# Side-chain swaps in a nanobody against a cytoplasmic protein from Bacillota

The target is a cytoplasmic protein from Bacillota, possibly just one domain of it.

Target sequence: MEKDTLTLLPNGSVIRLKEGTKKLVIYGRKQMLMTEPPRQFDYIGCLYPEGYINPDYTYVFNHEDIEEIIFRGYVDEEEEAFAGNLNE

Starting nanobody, numbered sequentially along the chain: QVQLQESGGGLVQAGGSLRLSCAASGRVSYNIAMGWYRQAPGKERELVATILILGYKEYADSVRGRFTIARDNAKNTVYLQMNSLNPEDTAVYYCNARELDLNEVTRIHYWGQGTQVTVSS

Predicted starting complex, target first:
């Protein structure tokens, strides 16, 4: 299971994390924090329903941090191709 | 629930360098921004440098090009390298950390006790 490629939620998905009650909208996948050393996260989200405000109102997290998937975002062939490239 | 411990302050001659460190302990997540503020006597506390969760760095205009902020996640520590110091940099320097509370949707700030930096001419 953990060795398999994870199919990440599409952008636009609305979720809630185990650590909070505020809903987030996923707007990026495979995000790299430019720390030393750099750290990669499955997702970055902004606040639901507010949307993106500024970098202080964003949150990075991994798939295992999600408590509830409220809405899965739009998927078409473009998203499938893009998501396939994230796993490469 | 984040505790901050500053170190590295002191007395230095103009033109000199100093490196401040701030170690964070407690519940330190990657979703925490960290930085440095300073307060000179009779002045308001002002931003010096901050590093956001995505690694974007911001500097006050007065220190840009002279100060560098860096974060070491393995040690939960943020550093401020201060070069080309001048007497106007004399102040108490405070470590700051802030995080987004996903229940009340507010920013929670944590502050260290401050470390004195004195730059003599």
């Amino acid at each position: 299971m953990e060795k398999d490629t994870l199919t990440l939620l599409p952008n636009g998905s609305v979720i809630r994390l185990k650590e909070g009650t505020k809903k987030l909208v996923i707007y990026g996948r495979k995000q790299m924090l430019m720390t030393e050393p750099p750290r990669q996260f499955d997702y970055i989200g902004c606040l639901y329903p507010e949307g993106y405000i500024n970098p202080d109102y964003t949150y990075v997290f991994n798939h295992e941090d999600i408590e509830e998937i409220i809405f899965r975002g739009y998927v078409d062939e473009e998203e499938e191709a893009f998501a396939g490239n994230l796993n490469e | 629930q984040v505790q901050l411990q500053e170190s590295g302050g002191g007395l230095v001659q103009a033109g000199g360098s100093l490196r401040l460190s701030c170690a964070a302990s407690g519940r330190v997540s990657y979703n925490i921004a960290m930085g440095w503020y300073r307060q000179a006597p009779g002045k308001e506390r002002e931003l010096v440098a901050t590093i956001l969760i995505l690694g974007y760095k911001e500097y006050a205009d007065s220190v840009r090009g002279r100060f560098t902020i860096a974060r070491d996640n393995a040690k939960n520590t943020v550093y401020l390298q201060m070069n080309s110091l001048n007497p106007e940099d004399t102040a108490v320097y405070y470590c700051n950390a802030r995080e987004l509370d996903l229940n009340e949707v507010t920013r929670i700030h944590y502050w260290g006790q401050g470390t004195q930096v004195t730059v003599s001419s």

All structures and outcomes here come from computer prediction, and none has been measured in an experiment.

## L to Y at position 52

Swapping L to Y at position 52, in CDR2, is predicted to be advantageous. The leucine rests against the target's P55, while the tyrosine reaches both P55 and D56. The binder's R107 also gains a hydrogen bond to the D56 backbone. A broad ring probably covers this proline-containing loop more fully, and the variant becomes the best design so far.

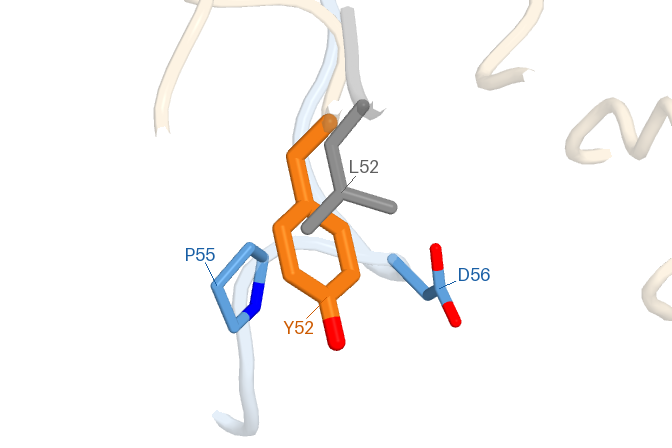
L to Y at position 52 beside target P55 and D56, with the old side chain in gray, the new one in orange and target residues in blue. Dashes in these pictures mark polar contacts in a single prediction; a bond that most other predictions lack is treated as absent in the text.

## Y to V at position 52

With Y to V at position 52, predicted affinity decreases. Valine still meets the target's P55 but falls short of D56. The binder's R107 loses its bond to the D56 backbone, and its L54 comes away from target L33. Reach seems to matter here, so Y52 stays.

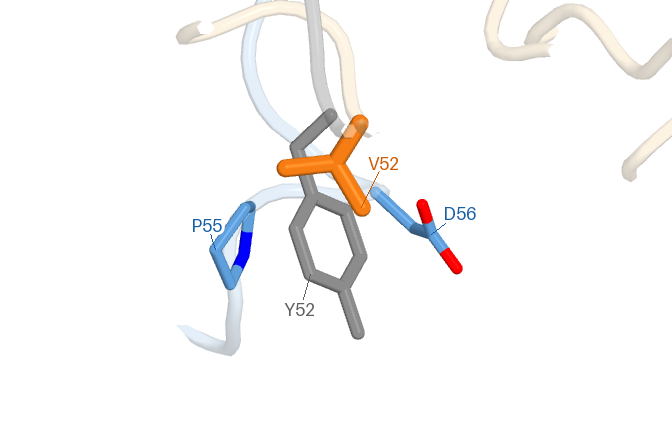
Y to V at position 52, with target P55 and D56.

## N to T at position 31, Y to S at position 52

Combining N to T at position 31 with Y to S at position 52 is predicted to be severely damaging. The model cannot place this nanobody reliably, so there are no new contacts to read. In the best design so far, N31 in CDR1 lies against target Y59 and V60 and hydrogen-bonds to the V60 backbone. Shortening it while removing the ring at 52 may weaken neighboring footholds together.

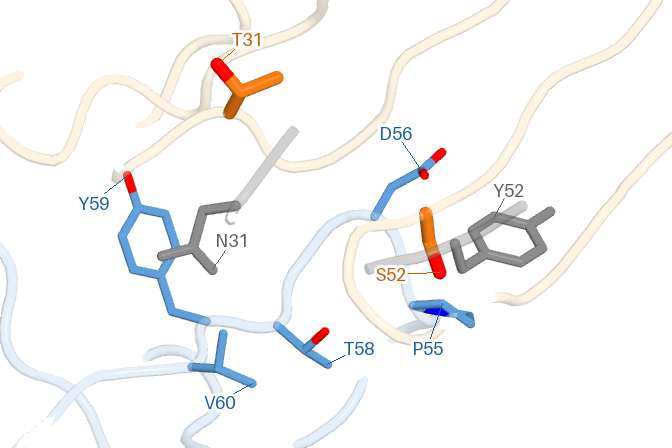
N to T at position 31 and Y to S at position 52, near target P55, D56, Y59 and V60.

## I to K at position 53, R to L at position 107

Predicted affinity increases with I to K at position 53 and R to L at position 107. In CDR2, isoleucine simply leans on target T58 and Y59. Lysine instead hydrogen-bonds to T58 and to the backbone of P55 and T58, while lying against V60. Its long chain and terminal amine suit a spot with both greasy surface and available oxygens.

In CDR3, L107 keeps arginine's contact with target D56 and Y57 but gives up the salt bridge and backbone bond to D56. The binder's framework residue N73 also gains a bond to the target's M34 backbone. Neither swap can be credited separately, and both carry forward.

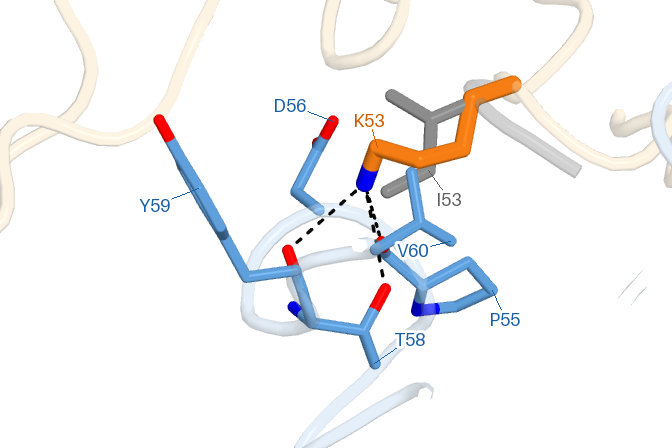
I to K at position 53, with target P55, T58, Y59 and V60.

## Y to Q at position 30, N to L at position 31, L to I at position 102

This variant carries Y to Q at position 30, N to L at position 31 and L to I at position 102, and it scores far below the best design so far. No dependable binding arrangement emerges.

Beforehand, the binder's Y30 covers target L33, T35, R39 and F41, and its L102 pairs backbone to backbone with target T21 and K22. Leucine at 31 cannot make asparagine's side-chain hydrogen bonds, which is one plausible cause, but the swaps cannot be disentangled.

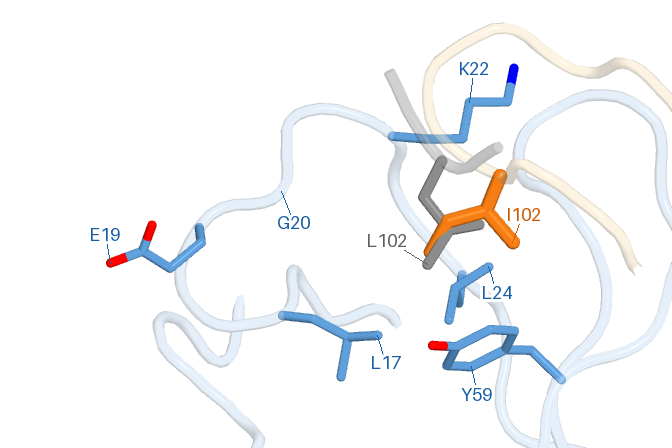
L to I at position 102, near target L17, K22, L24 and Y59.

## A to V at position 33, Y to L at position 52, L to R at position 107

Together, A to V at position 33, Y to L at position 52 and L to R at position 107 cause a large drop in predicted affinity. Valine, like alanine, only grazes target D56. L52 loses touch with D56, while R107 restores its salt bridge to it. The binder's Y30 also leaves target L33, and its K53 loses the bond to the P55 backbone.

Losing the ring at 52 probably contributes, given the earlier single swaps. The recovered salt bridge is not enough to compensate.

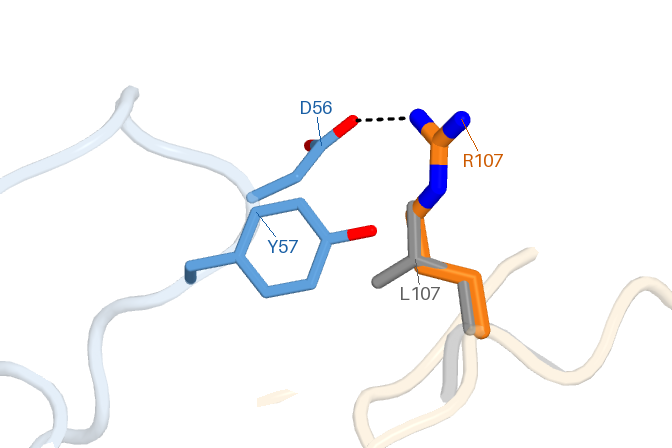
L to R at position 107, with target D56 and Y57.

## N to Y at position 31, K to T at position 53, N to M at position 103

The set of N to Y at position 31, K to T at position 53 and N to M at position 103 is predicted to be highly damaging. Y31 contacts target Y59 and V60 without the hydrogen bond to the V60 backbone. T53 abandons target P55 and T58 for L33 and the M34 backbone. M103 lies against target G20 and T21, where asparagine bonded to T21.

The binder's Y30 and L102 also lose bonds to target R39 and T21, respectively. Trading so much polar pairing for simple contact is a likely explanation.

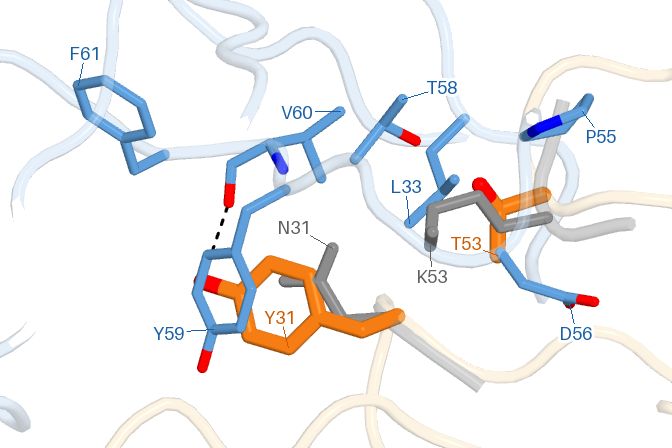
K to T at position 53 and N to Y at position 31, near target L33, P55, T58, Y59 and V60.

## L to R at position 54, V to F at position 105

Making L to R at position 54 alongside V to F at position 105 lowers predicted affinity. Arginine keeps leucine's contacts with target L33 and I44 and adds a hydrogen bond to Q31, but it brings a charge onto a greasy patch. Phenylalanine retains target K22 and loses L47, despite being larger than valine. Either change could be responsible, and neither is kept.

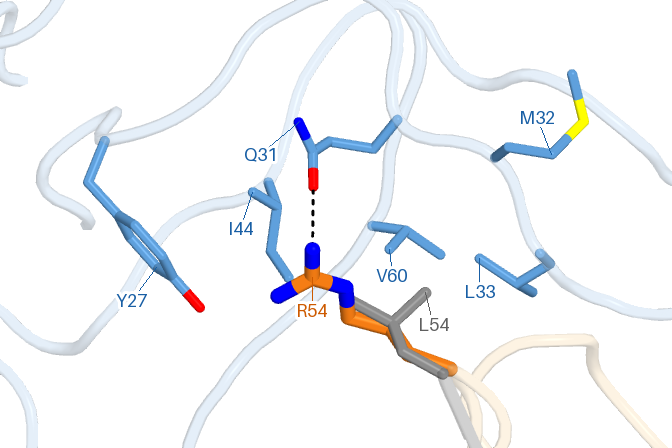
L to R at position 54, with target Q31, L33 and I44.

## V to I at position 28, A to N at position 33, V to K at position 105

The variant with V to I at position 28, A to N at position 33 and V to K at position 105 scores above the best design so far. Position 28 makes no lasting target contact either way. N33 hydrogen-bonds to target D56, which alanine hardly reached.

K105 preserves valine's contacts with target K22 and L47, then extends to a salt bridge with E50 and a hydrogen bond to the Y48 backbone. The binder's L100 picks up target L47 too, though K53 loses its bond to the P55 backbone. The new polar contacts plausibly account for the gain, and all three swaps carry forward.

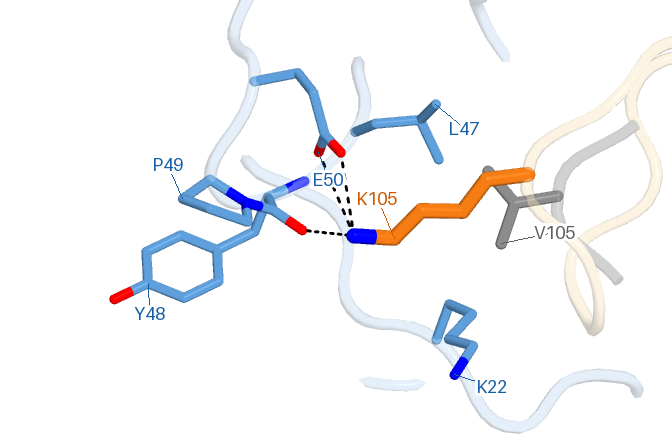
V to K at position 105, with target K22, L47, Y48 and E50.

## N to Y at position 33, N to T at position 103

Predicted affinity decreases sharply with N to Y at position 33 and N to T at position 103. Y33 gives up the bond to target D56 and only brushes target L33 and V60. T103 loses asparagine's bonds to target T21, leaving a faint contact with K22. Next door, the binder's L102 loses target L17 and its backbone pairing with T21. Threonine is polar, but may be too short to stand in for asparagine.

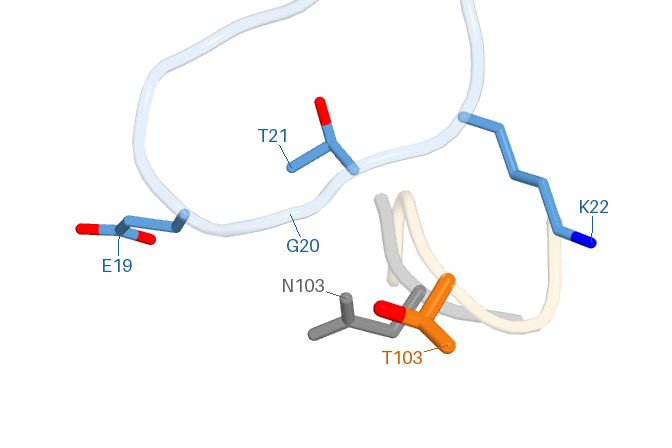
N to T at position 103, near target G20, T21 and K22.

## Y to F at position 52, L to T at position 54, K to N at position 105

Swapping Y to F at position 52, L to T at position 54 and K to N at position 105 is predicted to be damaging. Phenylalanine preserves the contacts with target P55 and D56. T54, however, scarcely reaches target L33 and I44, and N105 keeps only K22, losing L47, Y48 and the E50 salt bridge. The binder's L102 also leaves target L17 and L24. The shorter side chains at 54 and 105 look the likelier causes.

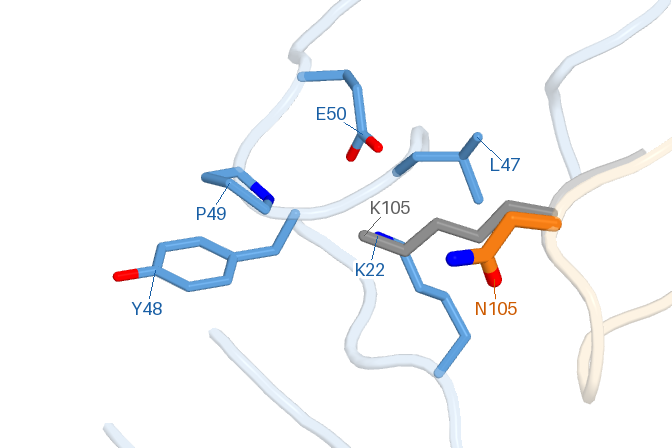
K to N at position 105, with target K22, L47, Y48 and E50.

## Y to L at position 30, L to F at position 100, L to K at position 102

With Y to L at position 30, L to F at position 100 and L to K at position 102, the variant scores below the best design so far. L30 loses target T35 and the hydrogen bond to R39. F100 trades target Y59 for K22. K102 keeps the backbone pairing but exchanges target L24 for G20.

The unchanged K105 of the binder loses its bonds to target Y48 and E50, so the cost may partly reflect a rearranged CDR3.

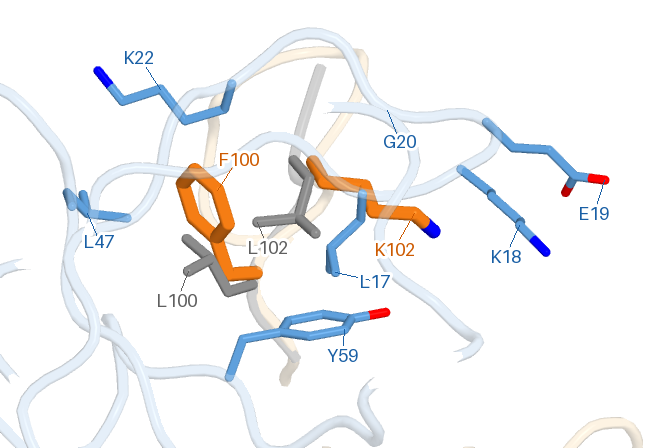
L to K at position 102 and L to F at position 100, near target L17, G20, K22, L47 and Y59.

## N to D at position 31, Y to D at position 52, N to I at position 103

A large loss of predicted affinity follows N to D at position 31, Y to D at position 52 and N to I at position 103. D31 keeps asparagine's contacts, so they reveal no problem there. D52 touches only target P55 and puts a negative charge near D56, which may repel it. I103 cannot make the side-chain bonds to target T21, and the binder's L102 again loses L17 and its pairing with T21. A new bond from binder N33 to the target's P55 backbone does not make up the difference.

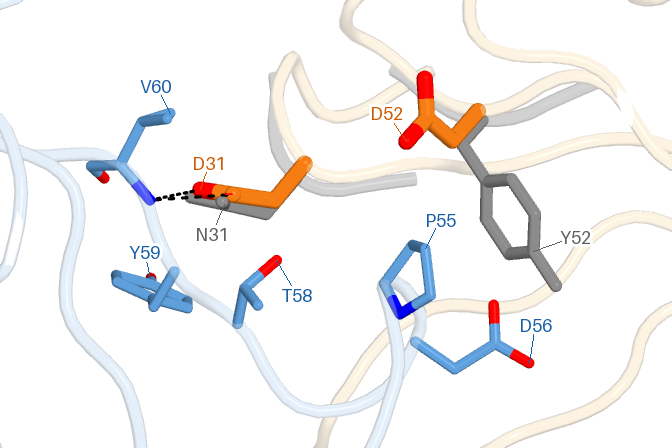
N to D at position 31 and Y to D at position 52, near target P55, D56, Y59 and V60.

## L to I at position 100

L to I at position 100 is predicted to be tolerated, with essentially no change. Both isomers sit against target L47, Y57 and Y59. The binder's N103 gains a backbone bond to target K22, while K53 loses V60 and L102 loses L17 and its pairing with T21. Those L102 losses alone therefore seem insufficient to explain the earlier large drops. L100 stays.

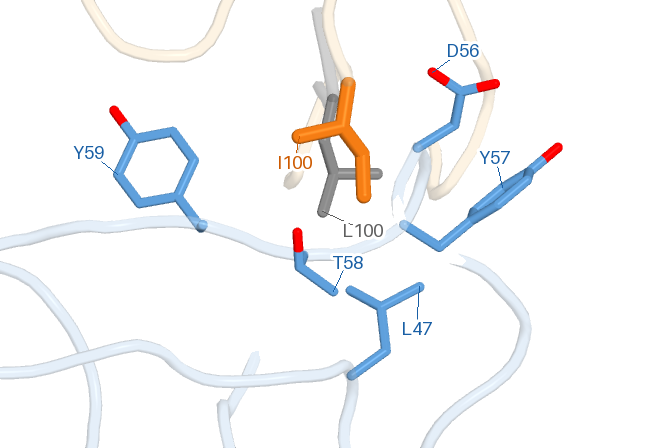
L to I at position 100, with target L47, Y57 and Y59.

## Y to F at position 30, L to F at position 102

Pairing Y to F at position 30 with L to F at position 102 leaves predicted affinity about level. F30 covers the same target surface without the hydrogen bond to R39. F102 keeps target L17 and Y59 but loses L24 and the backbone pairing. The binder's N103 may compensate through new contacts with target E19, G20 and K22. Neither swap is adopted.

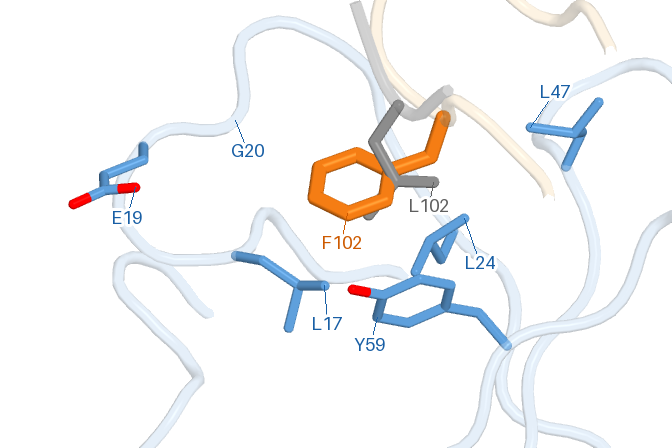
L to F at position 102, near target L17, L24 and Y59.

## Y to V at position 30

Y to V at position 30 scores about the same as the best design so far. Valine touches only target F41, giving up L33, T35 and R39. The contacts do not explain why this costs so little, but the result suggests that tyrosine contributes less than its footprint implies. The swap is not kept.

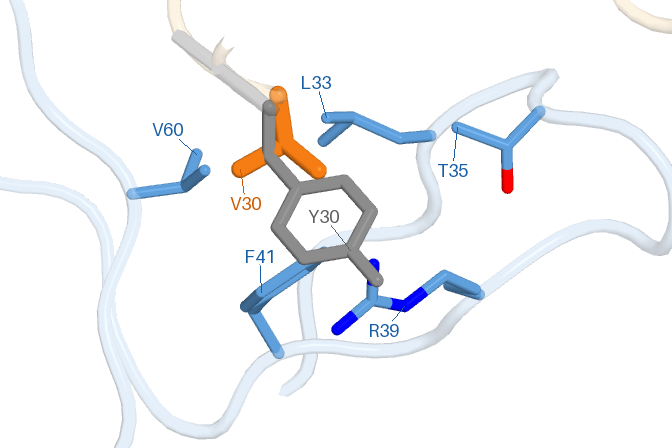
Y to V at position 30, with target L33, T35, R39 and F41.

## N to H at position 33

Changing N to H at position 33 is predicted to be neutral. Histidine replaces the hydrogen bond to target D56 with one to the P55 backbone, and rests against D56. This looks like an even trade between polar side chains, and N33 remains.

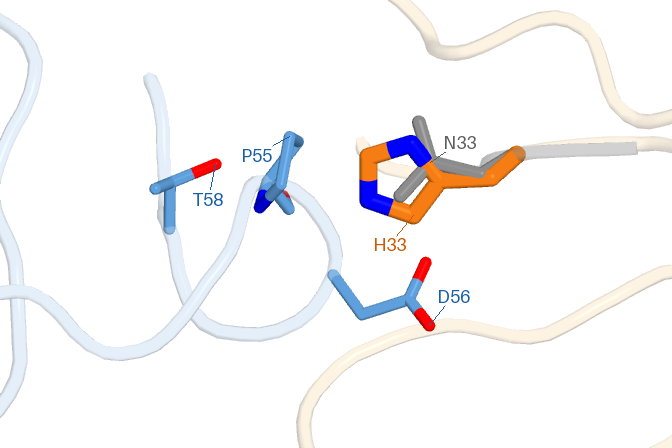
N to H at position 33, with target P55 and D56.

## Y to W at position 30

Y to W at position 30 is tolerated in the prediction, with no clear gain. Tryptophan covers target L33, T35, R39 and F41 as tyrosine does, without the hydrogen bond to R39. Extra bulk seems to add nothing here, so Y30 stays.

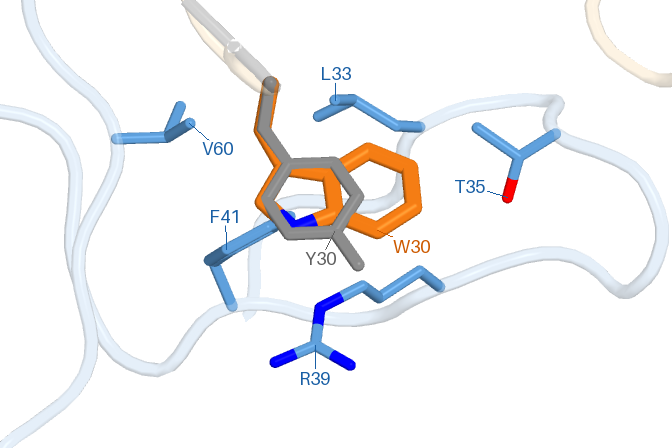
Y to W at position 30, with target L33, T35, R39 and F41.

## The best design and what the predictions favor

The best design overall combines V to I at position 28, A to N at position 33, L to Y at position 52, I to K at position 53, V to K at position 105 and R to L at position 107. It scores far above the starting nanobody, and its interface is predicted with confidence.

Final sequence: QVQLQESGGGLVQAGGSLRLSCAASGRISYNINMGWYRQAPGKERELVATIYKLGYKEYADSVRGRFTIARDNAKNTVYLQMNSLNPEDTAVYYCNARELDLNEKTLIHYWGQGTQVTVSS

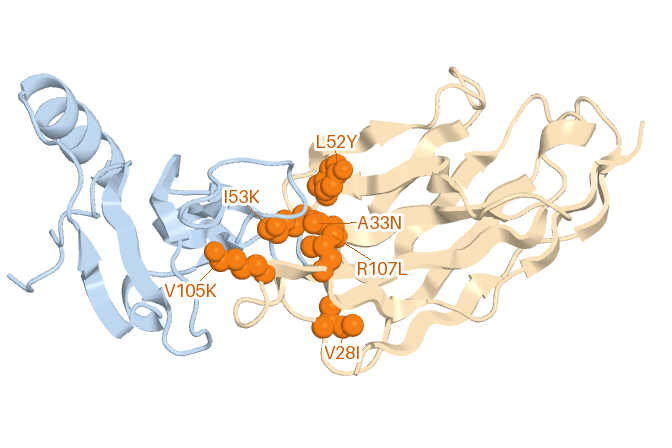
The whole final complex, with the target in pale blue, the binder in pale orange and side chains that differ from the start as orange spheres.

The predictions favor a binder that wraps the target's P55 to V60 stretch. The clearest preference is tyrosine at binder position 52, covering P55 and D56. Around it, the favored design has lysine at 53 bonding to target T58, asparagine or histidine at 33, and R98 forming a salt bridge with D56. Leucine suffices at 107, and lysine at 105 reaches target Y48 and E50. Both lysines arrived with other swaps, so their individual value is inferred.

Hydrophobic side chains appear to suit binder position 54 against target L33 and I44, position 100 against L47, Y57 and Y59, and position 102 against L17 and Y59. Position 30 is forgiving, accepting valine as well as large rings.

The predictions argue against small or acidic residues at 52, and less directly against shortening 54 or 105. They also favor keeping the binder's asparagines at 31 and 103, which bond to target V60 and T21. Every variant that replaces either one scores far lower, although each carries other swaps too.